The surface covered by this nanobody was a mostly helical face of a hemerythrin-like domain-containing protein from Pontibacterium. It took in the target's N-terminal loop, the helical stretch that follows, and a second helical stretch further along the chain. The binding effects and structures described here all came from computation, and none was measured.

Target sequence: MASLSDDSLTHYWQQVRDTFAEELYTHFLQEEEGFGAVLEGGLKQRFLSDHVQLRDLLQKTDRASILLFAECLKAHVRFEERELFGWLEQHHSRLLAEAFISHS

Starting nanobody: QVQLQESGGGLVQAGGSLRLSCAASGSPLFLMDVDWDRQAPGKQRELVATITLLGRTNYADSVKGRFTISRDNAKNTVYLQMNSLKPEDTAVYYCNAEPLFRIGGVSRYWGQGTQVTVSS

The predicted pose of the binder on its target:
Amino acid sequence: MASLSDDSLTHYWQQVRDTFAEELYTHFLQEEEGFGAVLEGGLKQRFLSDHVQLRDLLQKTDRASILLFAECLKAHVRFEERELFGWLEQHHSRLLAEAFISHS
Amino acid sequence: QVQLQESGGGLVQAGGSLRLSCAASGSPLFLMDVDWDRQAPGKQRELVATITLLGRTNYADSVKGRFTISRDNAKNTVYLQMNSLKPEDTAVYYCNAEPLFRIGGVSRYWGQGTQVTVSS
Repeated sequence: MASLSDDSLTHYWQQVRDTFAEELYTHFLQEEEGFGAVLEGGLKQRFLSDHVQLRDLLQKTDRASILLFAECLKAHVRFEERELFGWLEQHHSRLLAEAFISHS
Repeated sequence: QVQLQESGGGLVQAGGSLRLSCAASGSPLFLMDVDWDRQAPGKQRELVATITLLGRTNYADSVKGRFTISRDNAKNTVYLQMNSLKPEDTAVYYCNAEPLFRIGGVSRYWGQGTQVTVSS
């Protein structure tokens, strides 16, 4: 019965924040500057609100916030893959090609 | 720091079932892509099953329809359910994980392996 304790998860998250927070914030800003200017309506609202939520959750270190960050991140990636990039490809395909970063 | 521990291997008759577990400490598996690999004596290591952090699964052709990979985030554990086992499934099974956040430059964590032996 191997579960990750709250202390271990909090420690892990602190390492993530120390190592990657600036990169993640820069990534969100670059997407907002690149895609945000051309997005419209519900796509724009969802795109921006997801980023606000992810920024907020990244700053927290309790178990519930870390789990919610992971769920929000997964939902955001699915939104990008299923809805956002298809729309950009139809309407702004050059912008998508220039900005596309697809690796994990 | 981060440790992966496989369990659930053993000796089973052909047609039987086993469930392998890969439990992690030190880091959450729900932020990792997790693979099960296997290596039989005298053969190269081969990928058996993958579950991505987004939940997408993939299987080697040799195990499709017989094996199922799944994740239990509350237990920080990934499972490989192996049904309809064949003697050719005999191997050491390794779990390994690629973290989304590469802390300390580590790109992949490996377990020590668990032996599965399928008798005819």

Residues are numbered sequentially along each chain, without an antibody scheme. At the start, the binder's CDR1 residues S27, P28, F30 and L31 lay against target side chains including Y12, W13, I66 and A70. Its CDR2 reached target K74, V77 and R78 through L54, while F101 and I103 in CDR3 met target V16 and F20. Each step edited the baseline, meaning the best design so far, and was compared with it.

The first step was D33R in CDR1, and the variant probably bound the target far worse. Binder D33 had made no steady target contact, and with arginine there the complex could not be modelled reliably. The contacts did not explain this, although reversing a charge and adding bulk may have disturbed the binder's own loops.

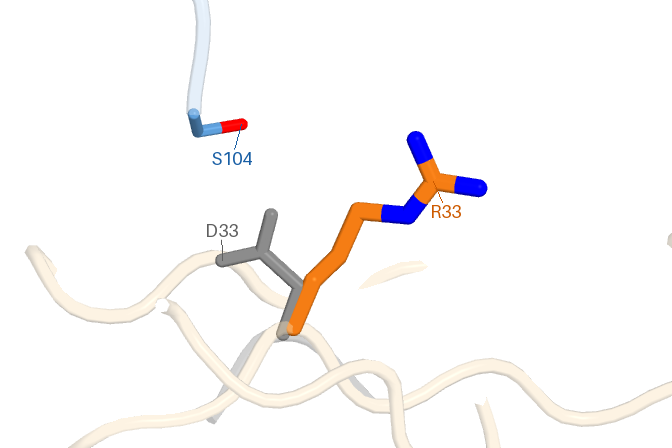
D33R laid onto the earlier design's pose near target S104, with the old side chain gray, the new one orange and target residues blue. These views use one predicted model apiece and draw its polar contacts as dashes; a bond that most other predictions lack is treated as absent in the text.

The F101M variant, edited in CDR3, looked like a much worse binder than the baseline in the prediction. The phenylalanine had nestled among target W13, V16, F20 and L24, whereas methionine gave no dependable binding arrangement. Methionine is also nonpolar, but its flexible chain may have been a poor substitute for a flat, rigid ring.

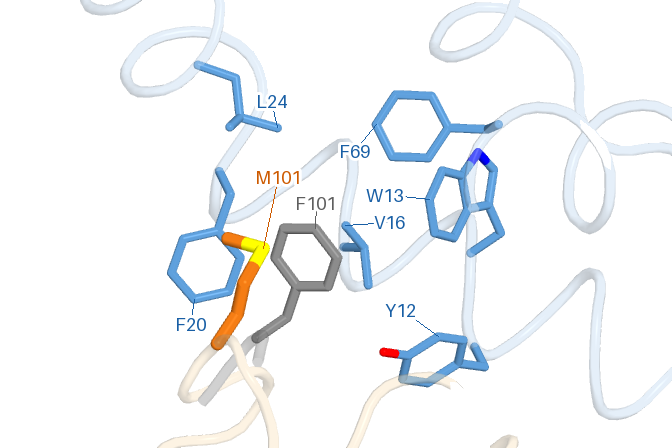
F101M superimposed on the earlier pose, among target W13, V16, F20 and L24.

The binder bearing G26L in CDR1 was predicted to engage the target more tightly than the baseline did. Glycine had only grazed target L4 and Y12, and leucine kept those light contacts while also brushing S8. It may have covered a little more surface or steadied the loop, though such faint contacts settled little. G26L was carried into the baseline.

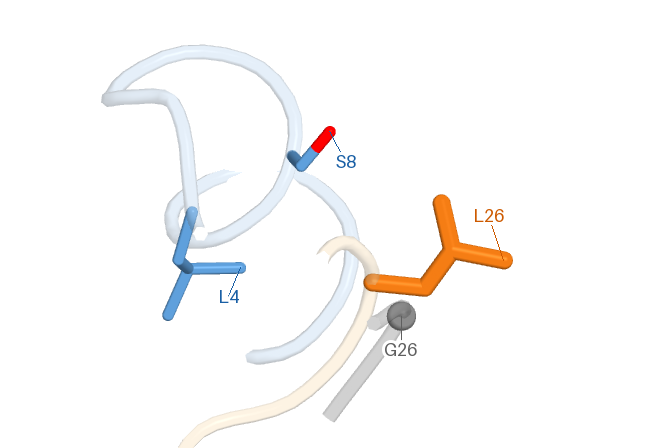
G26L beside target L4 and S8.

The next step, F30L in CDR1, gave a variant that probably bound about as strongly as the baseline. Phenylalanine had rested on target I66, L67 and A70. Leucine kept only A70 of these but formed a backbone hydrogen bond to target K74, while binder L31 and F101 both came away from target W13. The new bond may have offset the lost packing, and the baseline kept F30.

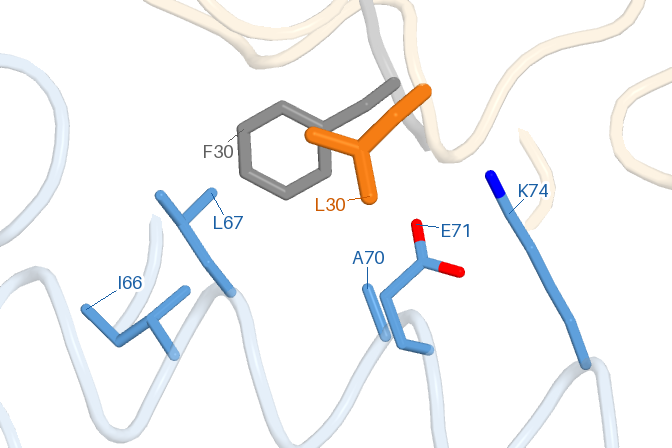
F30L with target I66, L67, A70 and K74.

For the L31K variant, also in CDR1, expected binding was far weaker than the baseline's. Leucine had sat against target W13 and A70, and lysine left the binder's placement uncertain. Burying a charged amine between nonpolar side chains would be costly, which likely accounted for the drop.

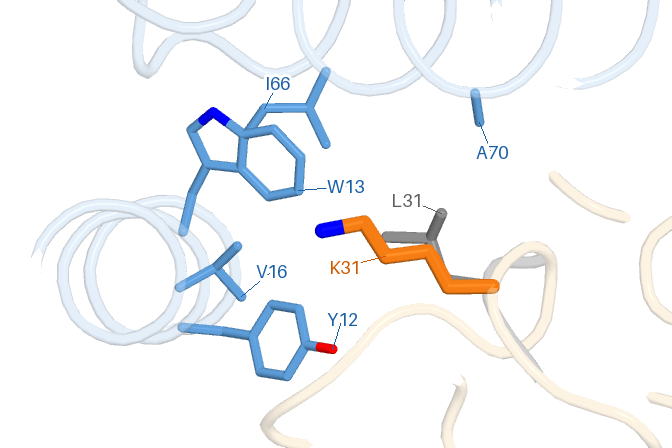
L31K overlaid on the earlier pose, near target W13 and A70.

With F30H, the binder attached to the target far more poorly, according to the prediction. No credible complex emerged to replace the phenylalanine's packing against target I66, L67 and A70. Histidine keeps a ring but adds polar nitrogens. Since leucine had been tolerated here, nonpolar character seemed to matter more than ring shape.

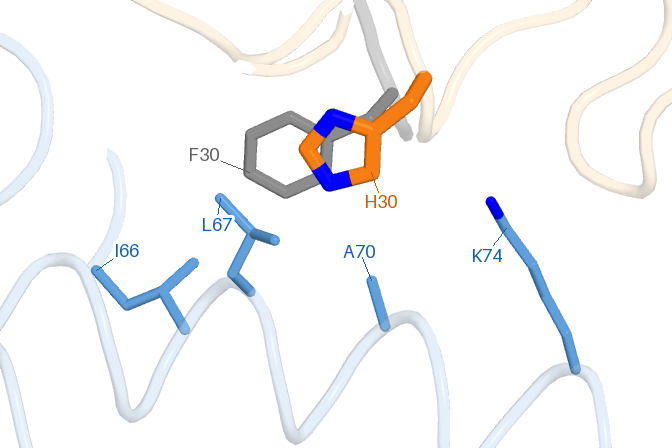
F30H set on the earlier pose, facing target I66, L67 and A70.

Pairing L53R in CDR2 with F101T gave what looked, in the model, like a much worse binder than the baseline. Binder L53 had just skimmed target K74, F101 had pressed against target W13, V16 and F20, and the variant had no trustworthy position. Arginine may have been repelled by K74, and threonine was probably too small and polar for the ring's site, but the two effects could not be separated.

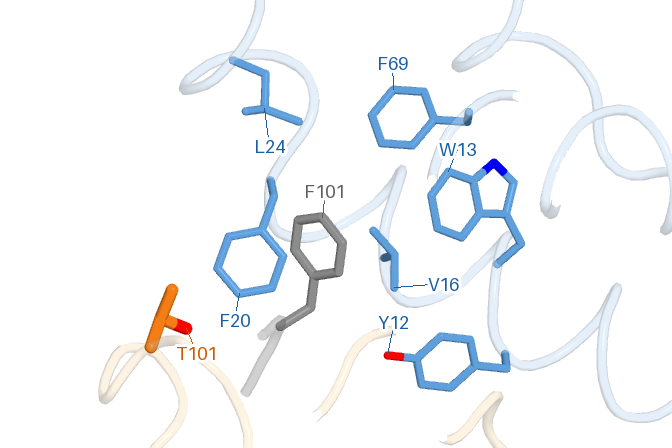
F101T from the paired edit, laid onto the earlier pose beside target W13, V16 and F20.

The binder bearing L54Y and F101L was predicted to engage the target far less tightly than the baseline did. Binder L54 had lain against target K74 and V77, with a backbone hydrogen bond to R78. Neither these contacts nor those of position 101 could be followed, because the docking became unreliable. Tyrosine may have crowded its site, or leucine underfilled the one left by phenylalanine.

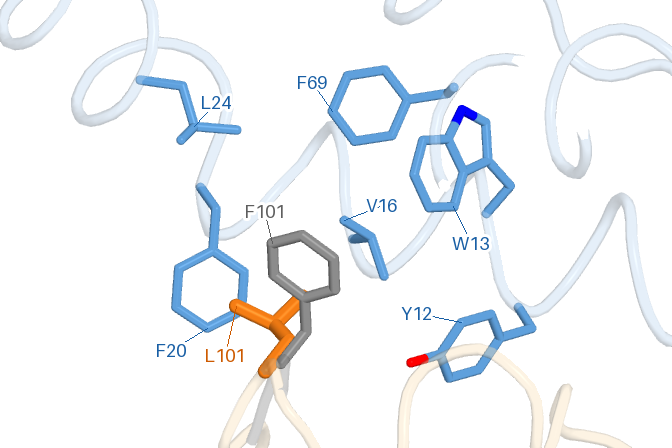
F101L from the paired edit, overlaid on the earlier pose with target W13, V16, F20 and L24.

The F101Y variant probably bound much less strongly than the baseline. Tyrosine adds only a hydroxyl to the ring that had met target W13, V16 and F20, yet no convincing complex was found. Together with the methionine result, this suggested a snug, nonpolar site that needed the ring's shape and had no room or partner for a polar tip.

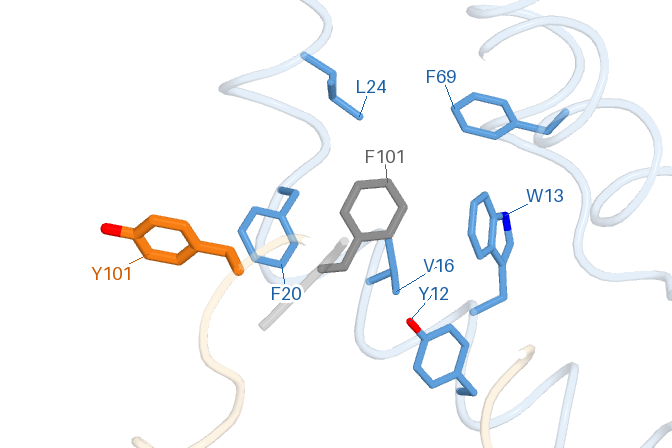
F101Y superimposed on the earlier pose, with target W13, V16, F20 and F69.

For I103P in CDR3, expected binding fell far below the baseline's. Isoleucine had covered target Y12, Q15 and V16, and the proline variant could not be placed with any assurance. Proline has a shorter reach and restricts the backbone, so it may have both lost packing and bent the loop carrying binder F101.

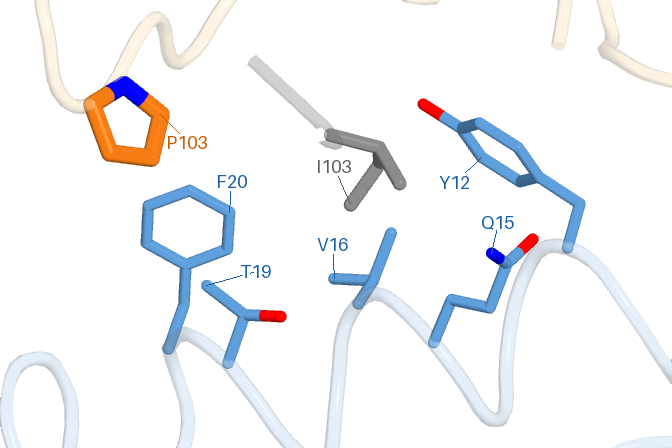
I103P set on the earlier pose, next to target Y12, Q15 and V16.

The variant combining L53P and I103V bound the target far worse, in all likelihood. Its position on the target was too uncertain to show what became of binder L53's light contact with target K74, or I103's packing against target Y12, Q15 and V16. Proline could have distorted CDR2 and valine could have fallen short of the helix, and neither edit was tried alone.

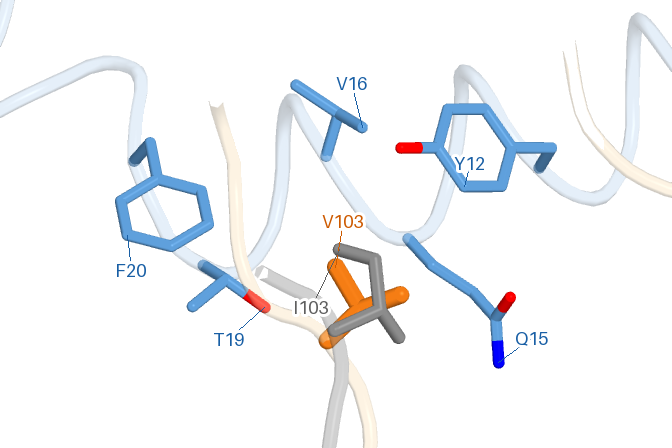
I103V from the paired edit, with target Y12, Q15 and V16.

The next step joined L54I with I103L, and the modelled variant looked like a better binder than the baseline. Binder I54 kept the leucine's contacts with target K74, V77 and R78, while L103 retained target Y12, Q15 and V16 and added F20. Elsewhere, binder S25 met target M1, binder F30 reached target L9, and binder R56 formed a salt bridge with target E81. Shifting the side-chain branch points may have let the whole interface settle more closely, though neither edit could take sole credit. Both entered the baseline.

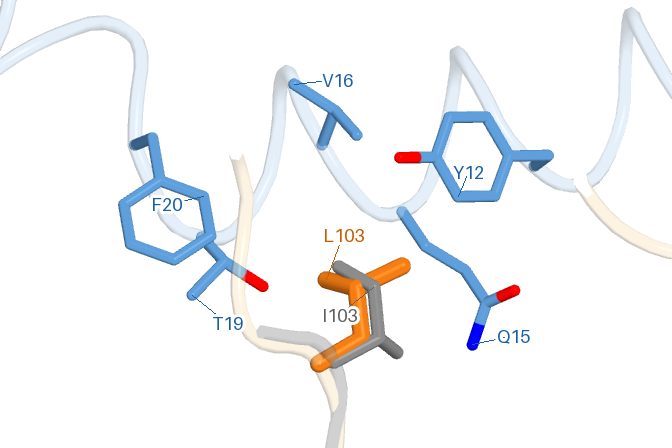
I103L from the paired edit, with target Y12, Q15, V16 and F20.

The binder bearing L26F and L103Y was computed to engage the target much less tightly than the baseline did. Binder L26 had lightly touched target L4, S8 and Y12, and L103 had fitted against target Y12, Q15, V16 and F20. With both rings present, the binding arrangement was unresolved. Either could have been too bulky, and tyrosine also brought a polar group toward a largely nonpolar patch.

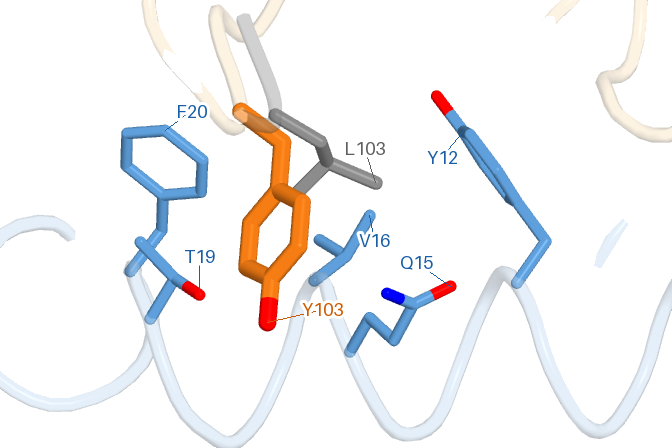
L103Y from the paired edit, laid onto the earlier pose by target Y12, Q15, V16 and F20.

The P28I variant, edited in CDR1, probably bound far less strongly. Proline had tucked against target L9 and Y12, but isoleucine yielded no reliable complex. As both are nonpolar, the loss pointed to proline's compact shape or its hold on the loop's backbone.

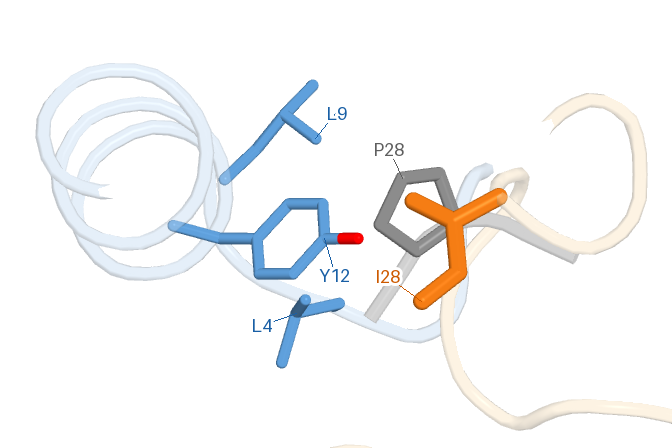
P28I beside target L4, L9 and Y12.

For the variant with L53Y and G55E in CDR2, expected binding was stronger than the baseline's. Binder L53 had only skirted target L73 and K74, whereas tyrosine settled onto L73. Binder G55 had grazed target K74 and R78, and glutamate now lay along K74 and formed a salt bridge with it. These gains apparently outweighed the glutamate's closeness to the like-charged target E71 and the loss of binder L103's contact with target F20. Both edits were carried forward, their separate contributions unknown.

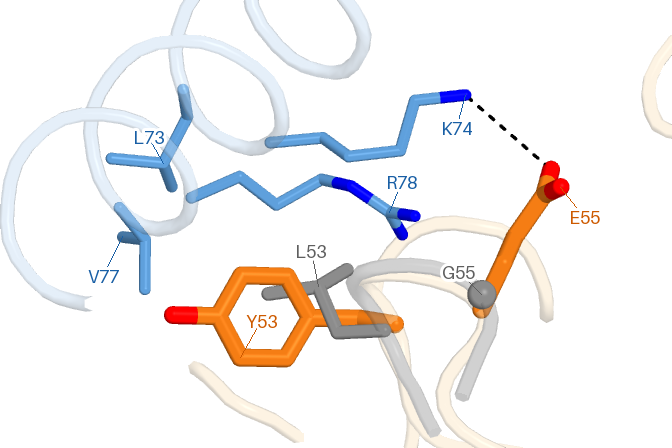
L53Y and G55E with target L73, K74, V77 and R78.

With Y53I and I54F together, the variant probably bound the target worse. Isoleucine at 53 gave up target L73 and only brushed K74. Phenylalanine at 54 kept target K74, V77 and the backbone hydrogen bond to R78, but no longer packed against R78. Binder F30 also lost target L9, and binder L31 lost target A70. Binder E55 moved clear of target E71, a relief that seemed too small to repay the lost packing.

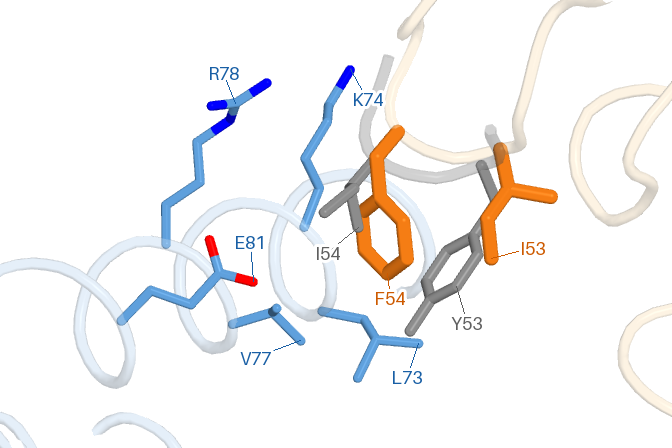
Y53I and I54F with target L73, K74, V77 and R78.

The L103T variant looked like a worse binder than the baseline in the prediction. Threonine held on to target Q15 and V16 but lost the leucine's contact with Y12. Binder E55 drew away from target E71 and stopped packing against K74, and framework residue N76 left target L4. The shorter, more polar side chain probably covered its patch less well and let the binder shift.

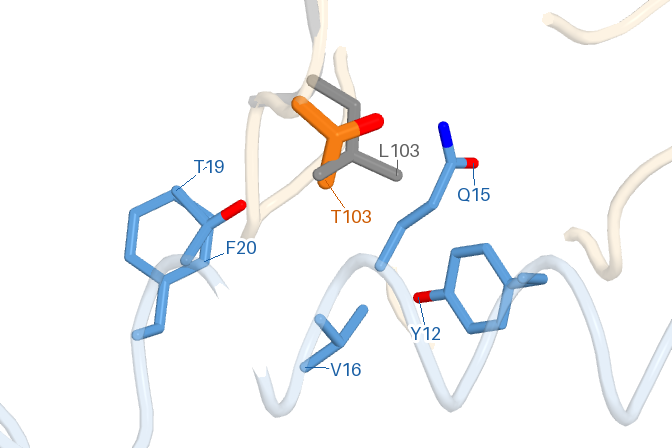
L103T with target Y12, Q15 and V16.

The best design overall carried G26L, L53Y, L54I, G55E and I103L. It was predicted to bind far better than the starting nanobody, with moderate confidence in the modelled interface.

Final nanobody: QVQLQESGGGLVQAGGSLRLSCAASLSPLFLMDVDWDRQAPGKQRELVATITYIERTNYADSVKGRFTISRDNAKNTVYLQMNSLKPEDTAVYYCNAEPLFRLGGVSRYWGQGTQVTVSS

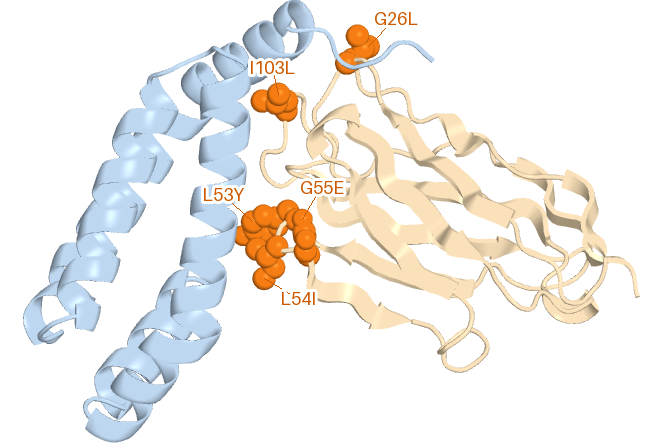
The whole final complex, with the target pale blue, the binder pale orange and the side chains that differ from the start as orange spheres.

For this target, the predictions favored a nonpolar core. They preferred phenylalanine at binder 101, among target W13, V16, F20, L24 and F69, and a mid-sized aliphatic side chain such as leucine at 103, over target Y12, Q15 and V16. In CDR1 they favored leucine at 26 and 31, proline at 28, and phenylalanine or leucine at 30. In CDR2 they favored, in combination, tyrosine at 53 against target L73, isoleucine at 54 against target V77, and E55 and R56 paired with target K74 and E81. They argued against replacing F101 even with close relatives, putting polar or charged groups at 30 or 31, placing proline or threonine at 103, and swapping D33 for arginine.